Researcher: The target is a cyanobacterial phosphatase, and the site is a patch of helices with an adjoining loop. Its sequence is: MENIIKIDDRLSVQGQLTPEQVQQLADTEFKSVLNLRSANEDGFLETEQQLVETAGLTYLHTPLTPASLDVDRIEQIVRELDRLDKPTLIHCKSGMRAAFIALLYDADRQKMTVDRVLETGKQLGFDFAANPQFKQAIESYLS

The starting minibinder has 65 residues: QSESERFQDFLRWALREYRRAARTGDARGLLRLFPERERRAAHNERRRRQALELFAFLLRQLARN

In silico complex, binder last:
Amino acid sequence: MENIIKIDDRLSVQGQLTPEQVQQLADTEFKSVLNLRSANEDGFLETEQQLVETAGLTYLHTPLTPASLDVDRIEQIVRELDRLDKPTLIHCKSGMRAAFIALLYDADRQKMTVDRVLETGKQLGFDFAANPQFKQAIESYLS
Amino acid sequence: QSESERFQDFLRWALREYRRAARTGDARGLLRLFPERERRAAHNERRRRQALELFAFLLRQLARN
């Protein structure tokens, strides 16, 4: 699958999967899918849960939206992500929210500074520093 | 009940019927009822397309078993 960005042996991130890409997950090492999209987003794949579960993977749907981008919601998502069998494919529309969650998932344990998270995101193709809401959320979560 | 909730109920029904068919080898309920339930639940072109894609996938999975 061409658009997957591997974070480490446990986590990979991507934008929205097509039905065909979801079906192809059965031929991968992934055990679970974490979907961060709100059901109200244009292009939300309403059949995704059924496709993922039929492919033999666990599916978890935890929307992360601009209105809910706060420390409490991030902590909730990180706790649920921790419970999923790995490897996990985390996705949203473009992959940016997925990368955000993946990087914060390990940040406390790796003692990552805000600057390190921002730099790592940029190396992966995500400019969190150019998005004030994501930058503020990273600062708040790591404070 | 909203259109979205009706569509989700339909999708949950489809997965349950798939699992029953995979377990028992009897897909007659799924095959017979899917078209009429899809028509009632998929109120727009996007949902109809998604439902048909799901149906095709479920049938392929049953054929592999």
């Amino acid at each position: 699958m061409e658009n997957i960005i591997k974070i480490d042996d446990r986590l990979s991130v991507q934008g929205q999967l097509t039905p065909e890409q979801v079906q192809q997950l059965a031929d991968t090492e992934f055990k679970s899918v974490l979907n961060l999209r709100s059901a109200n987003e244009d292009g939300f794949l309403e059949t995704e849960q059924q496709l993922v579960e039929t492919a033999g993977l666990t599916y978890l749907h935890t929307p992360l939206t601009p209105a809910s981008l706060d420390v409490d919601r991030i902590e909730q998502i990180v706790r649920e992500l921790d419970r999923l069998d790995k490897p996990t494919l985390i996705h949203c529309k473009s992959g940016m929210r997925a990368a955000f969650i993946a990087l914060l998932y390990d940040a406390d344990r790796q003692k990552m500074t805000v600057d390190r998270v921002l730099e790592t995101g940029k190396q992966l193709g995500f400019d969190f520093a150019a998005n004030p809401q994501f930058k503020q959320a990273i600062e708040s979560y790591l404070s | 009940q909203s259109e979205s909730e009706r569509f989700q109920d339909f999708l949950r029904w489809a997965l349950r019927e798939y699992r029953r068919a995979a377990r028992t080898g009897d897909a007659r309920g799924l095959l017979r009822l899917f078209p009429e339930r899809e028509r009632r639940a998929a109120h727009n072109e996007r949902r109809r397309r998604q439902a048909l894609e799901l149906f095709a996938f479920l049938l392929r999975q049953l054929a592999r078993n």

How do they meet?

Modeller: All structures and binding outcomes here are computed, not measured. The binder uses helices 1 and 3. Its F7, R46 and R47 gather around target E46, and its R19 forms a salt bridge with target E53. Binder L11, L15, L54 and F57 cover a surface that includes target Q50, L51 and T54.

Researcher: What do binder substitutions R16→A, Q50→E and F57→V do together?

Modeller: The variant underperforms badly in silico and has no reliable pose, so the start remains the running best. Binder R16 has no lasting contact, but binder Q50 hydrogen-bonds to the target E46 backbone, and F57 covers target Q23, L51 and T54. Valine may be too small there, though the substitutions' effects cannot be separated.

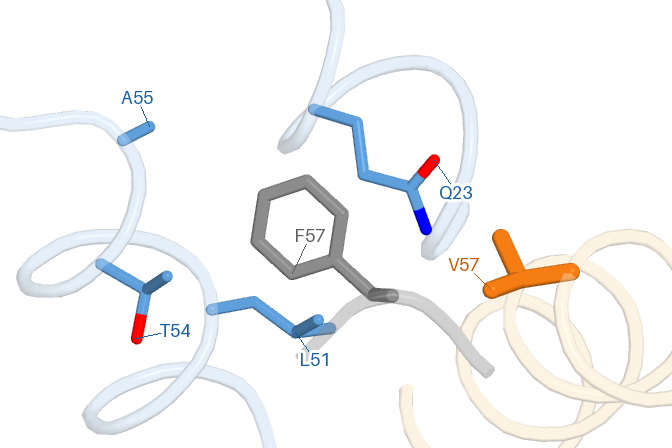
Binder F57→V, overlaid on the earlier pose near target Q23, L51, T54 and A55, with the old side chain gray, the new orange and target residues blue. Each close-up shows one of several predicted models, with close polar atoms joined by dashes; some don't hold up in repeat predictions, and the text doesn't count them.

Researcher: And S4→R, R46→K and R47→Y?

Modeller: These are expected to help greatly, giving a new running best. On helix 1, S4 only grazes target E46, whereas arginine forms a salt bridge with it and reaches target A39. On helix 3, K46 keeps its predecessor's bridge to E46 and hydrogen-bonds to the A39 backbone, while Y47 replaces a bridge to E46 with packing. The pose shifts: binder Q8 gains hydrogen bonds to target E46 and Q50, and binder R19 loses its salt bridge. No single substitution can take the credit.

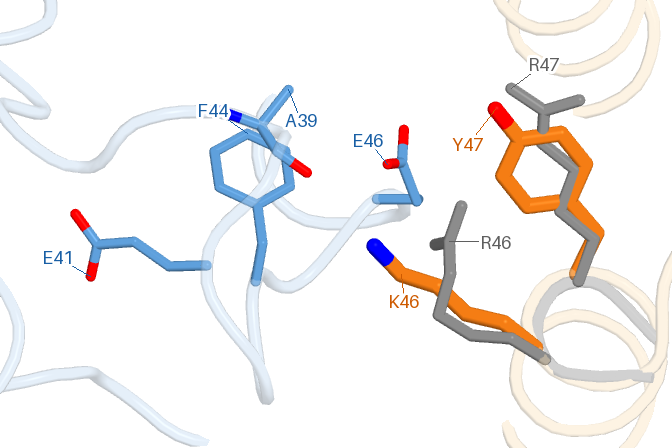
Binder R46→K and R47→Y near target A39, E41, F44 and E46, with the old binder overlaid on the new pose.

Researcher: What about F7→Y in helix 1?

Modeller: It is expected to hurt severely and is dropped. Phenylalanine rests against target E46, while the tyrosine variant cannot be placed with confidence. The added hydroxyl may lack room or a hydrogen-bond partner.

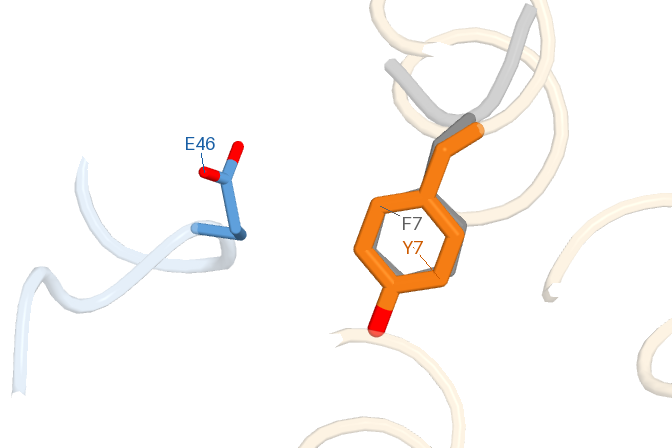
Binder F7→Y beside target E46.

Researcher: How does Y18→K fare, further along that helix?

Modeller: It performs about the same in silico, so tyrosine stays. Y18 only brushes target Q23 in this pose, and lysine finds no steady partner. Some packing changes elsewhere, but this position seems to contribute little here.

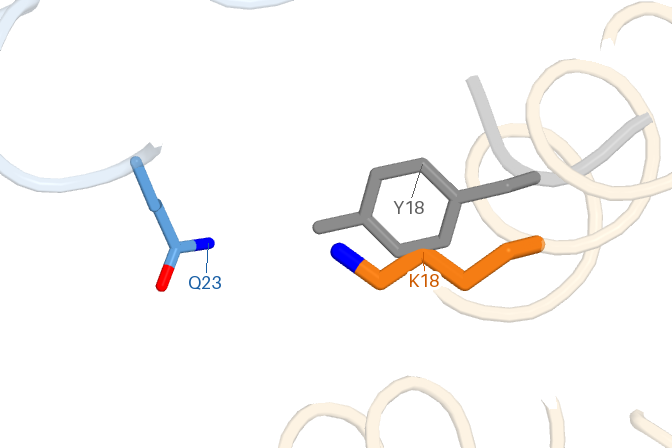
Binder Y18→K near target Q23.

Researcher: What happens with R4→G, R12→I and Y47→Q?

Modeller: That variant falls far below the running best in silico, with no dependable pose, and is set aside. It removes the R4 salt bridge and Y47 ring from target E46 and replaces an arginine lying against target Q50. Glycine may also loosen helix 1, but any of these changes could be responsible.

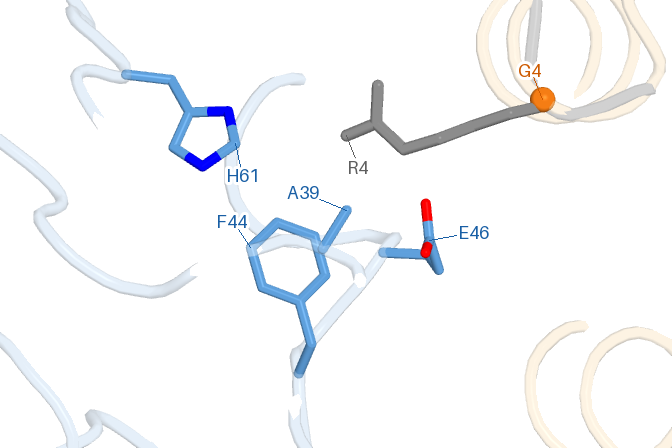
Binder R4→G, overlaid on the earlier pose near target A39, F44, E46 and H61.

Researcher: And R4→Y alone?

Modeller: It underperforms by a wide margin in silico, so arginine stays. Tyrosine still touches target A39 but cannot form the salt bridge with target E46. Hydrogen bonds from binder Q8 to E46 and binder K46 to the A39 backbone also disappear. This suggests that position 4 needs charge as well as bulk.

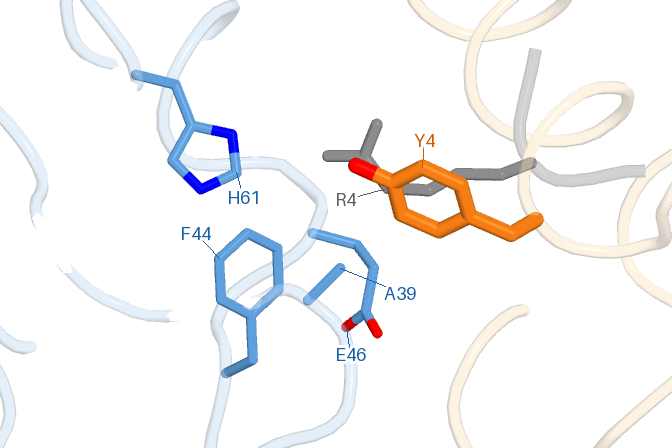
Binder R4→Y among target A39, F44, E46 and H61.

Researcher: What does F57→S do in helix 3?

Modeller: It is expected to hurt greatly and is not kept. The ring spans target P19, E20, Q23 and L51, and with serine no convincing pose emerges. A small polar side chain probably leaves that surface uncovered.

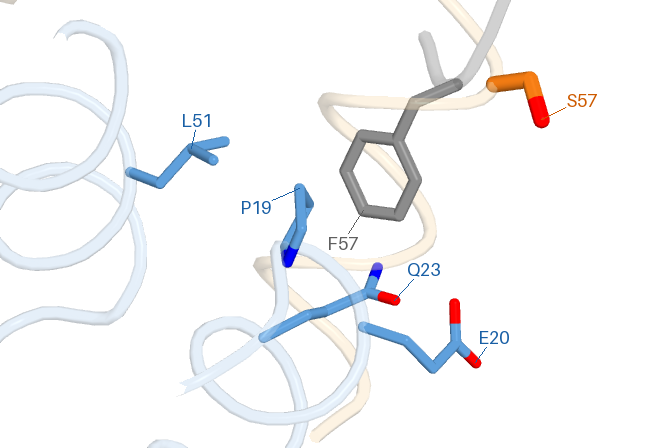
Binder F57→S, overlaid on the earlier pose near target P19, E20, Q23 and L51.

Researcher: How about R19→F in helix 1?

Modeller: The variant underperforms heavily in silico, and R19 remains. Arginine lies against target T54 and hydrogen-bonds to it. Phenylalanine cannot supply that bond, which may be why the binder's placement becomes uncertain.

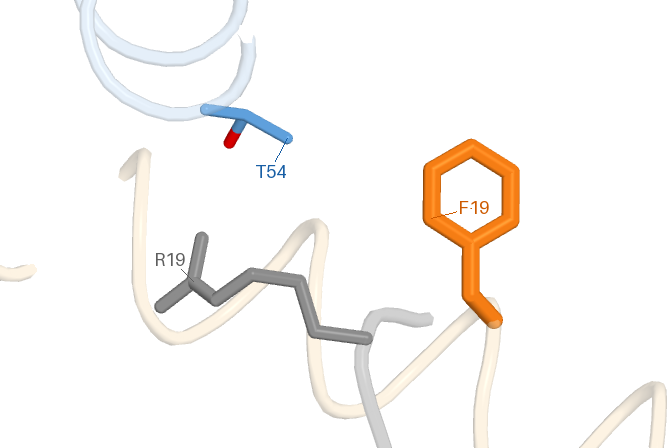
Binder R19→F, overlaid on the earlier pose beside target T54.

Researcher: And L15→K, one helical turn away?

Modeller: This outperforms the running best in silico and replaces it. Leucine touches target Q50 and T54; lysine keeps the Q50 contact and adds a salt bridge to target E53. Its carbon chain plausibly does leucine's job while its charged tip reaches the acid. Binder Y18 and F57 also settle against target T54, although binder Q8 loses its hydrogen bond to target Q50, and K46 its bond to target A39.

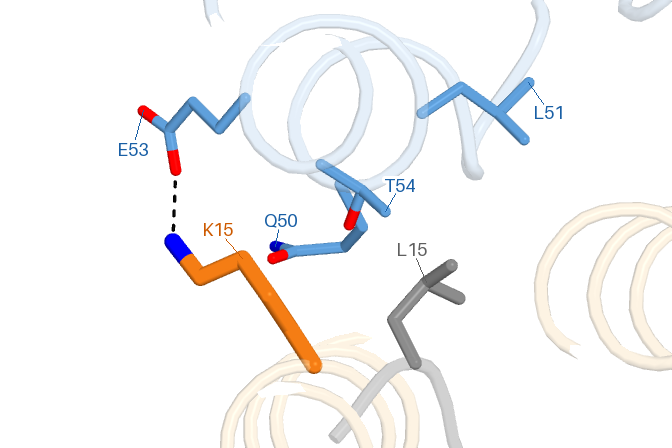
Binder L15→K near target Q50, L51, E53 and T54.

Researcher: What comes of pairing R4→Y with Q61→R?

Modeller: The pair is expected to hurt and is discarded. Tyrosine stays against target E46 without the salt bridge, while R61, like glutamine, hydrogen-bonds to target Q23 and touches target T54. Binder Q8 loses its bond to the E46 backbone, and binder R60 its bond to Q23. The earlier R4→Y result makes that substitution the likelier cause.

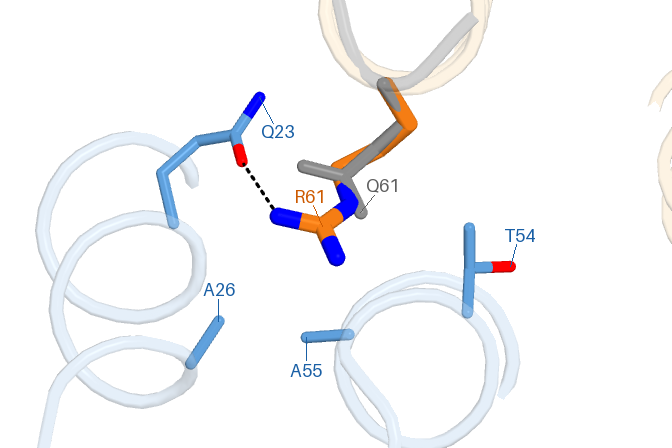
Binder Q61→R near target Q23, A26, T54 and A55.

Researcher: What about Q8→H, L11→F and R12→F, all in helix 1?

Modeller: They underperform sharply in silico, leaving no trustworthy pose, and are dropped. Q8 hydrogen-bonds to the side chain and backbone of target E46, L11 fits against target E46, T47 and Q50, and R12 only skims that Q50. Rings may crowd this close fit, though none is tested alone.

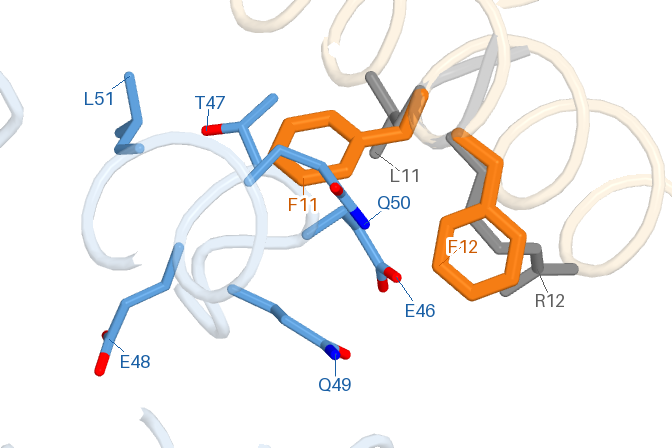
Binder L11→F and R12→F, overlaid on the earlier pose along target E46 through L51.

Researcher: And R12→F with F57→M?

Modeller: This is expected to hurt a great deal, so the running best stands. The variant has no clear pose. R12 hardly meets the target, whereas F57 covers target Q23, L51 and T54. Flexible methionine may be a poor stand-in for a flat ring, but R12→F could also contribute.

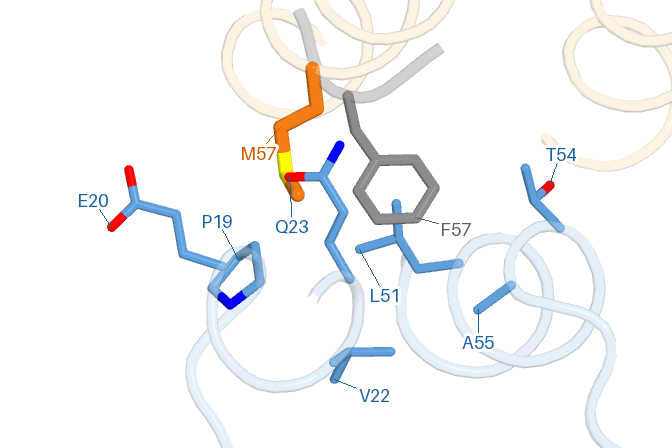
Binder F57→M amid target P19, Q23, L51 and T54.

Researcher: How do Y47→F, Q50→N and L58→Q fare in helix 3?

Modeller: Together they underperform severely in silico, with no secure placement, and are not retained. Y47 lies against target E46 and L58 against target T54, while binder Q50 hydrogen-bonds to the backbone of target F44 and E46. Asparagine may be too short to reach that loop, but the lost hydroxyl at 47 or added polarity at 58 could matter too.

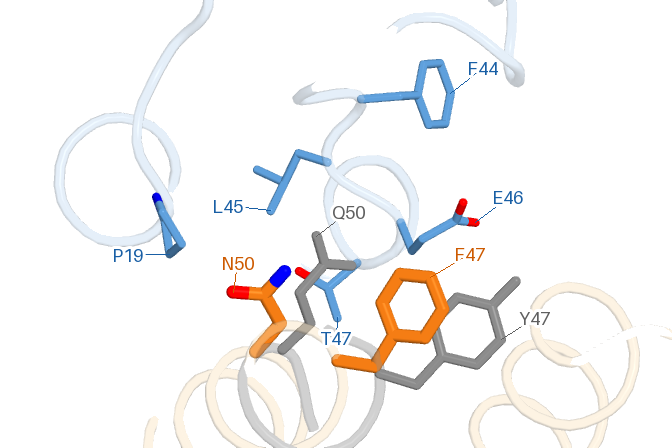
Binder Q50→N and Y47→F near target P19, F44, L45, E46 and T47.

Researcher: What does Q61→N do, near the end of that helix?

Modeller: It is expected to help and joins the running best. Asparagine keeps the hydrogen bond to target Q23 and the contact with target T54. Binder F57 gains target P19, while K46 loses its bridge to target E46 and R60 lets go of target Q23. These contacts do not clearly explain the gain.

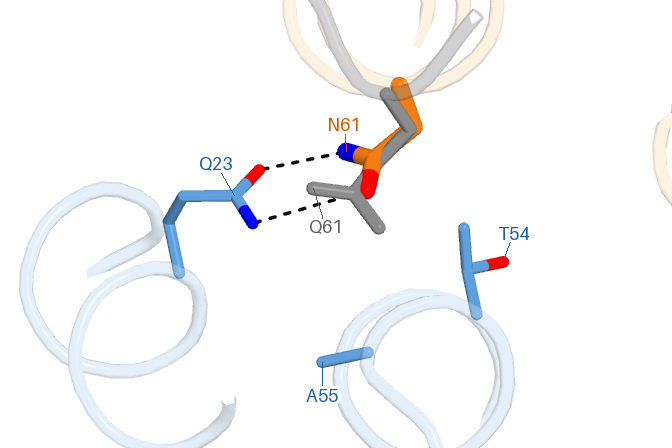
Binder Q61→N beside target Q23, T54 and A55.

Researcher: And F7→W with L11→I?

Modeller: In silico the variant greatly underperforms, and both substitutions are dropped. F7 and L11 press helix 1 against target E46 and T47, and their replacements yield no reliable pose. A larger ring and a branch nearer the backbone may fit poorly, even though both remain hydrophobic.

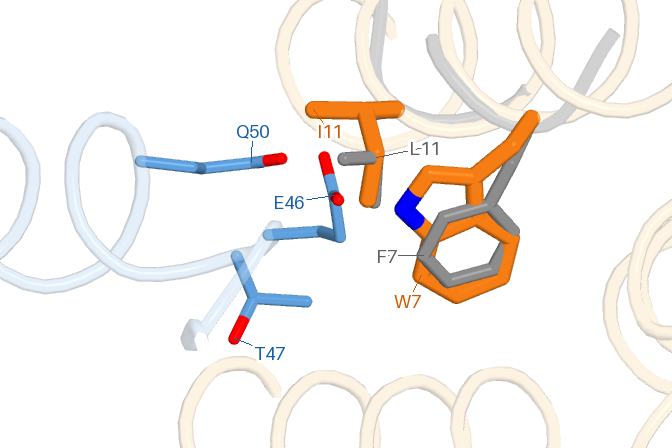
Binder L11→I and F7→W, overlaid on the earlier pose near target E46, T47 and Q50.

Researcher: What about binder Q50→E with L58→M?

Modeller: This variant outperforms the running best in silico and is kept. Glutamate still touches target L45 and hydrogen-bonds to the target E46 backbone, but loses the bond to target F44. Methionine, like leucine, only grazes target T54. Binder R19 regains its salt bridge to target E53, which may contribute, though neither substitution can be credited alone.

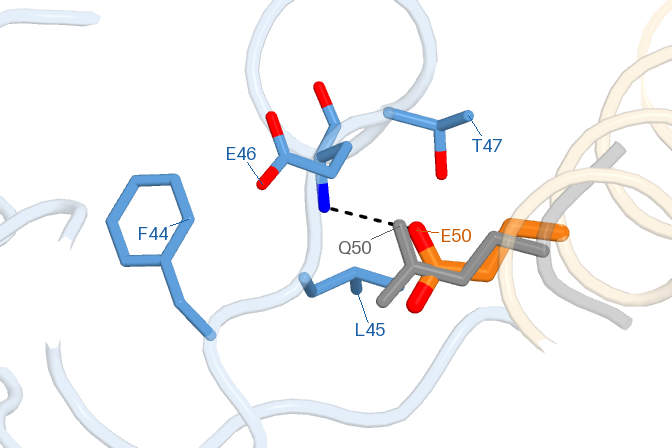
Binder Q50→E beside target F44, L45, E46 and T47.

Researcher: Which design is best overall?

Modeller: The one carrying S4→R, L15→K, R46→K, R47→Y, Q50→E, L58→M and Q61→N. It far outperforms the start in silico, with a confidently predicted interface. Its sequence is: QSERERFQDFLRWAKREYRRAARTGDARGLLRLFPERERRAAHNEKYRREALELFAFMLRNLARN

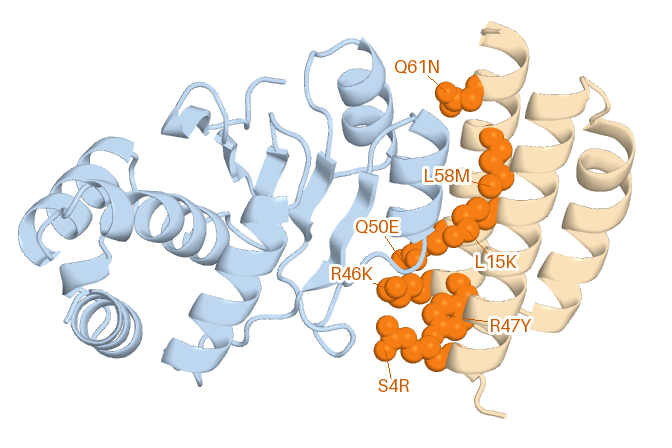
The final complex, with the target pale blue, the binder pale orange and side chains that differ from the start as orange spheres.

Researcher: So what does this target want from a binder?

Modeller: The predictions favor surrounding target E46 with an arginine at binder position 4, a hydrogen-bonding glutamine at 8, and packing from F7, L11 and Y47. Binder K46 and E50 hold the backbone of the same loop. Opposite target E53, they favor long, positive side chains at 15 and 19.

On helix 3, they favor L54 against target L51, a phenylalanine at 57 spanning target P19, V22, Q23, L51, T54 and A55, and a short amide at 61 to bond with Q23.

They disfavor tyrosine at 4 or 7, phenylalanine at 19 and serine at 57. Other replacements for F57, and reshaping L11, also look risky, though that evidence comes only from combined substitutions.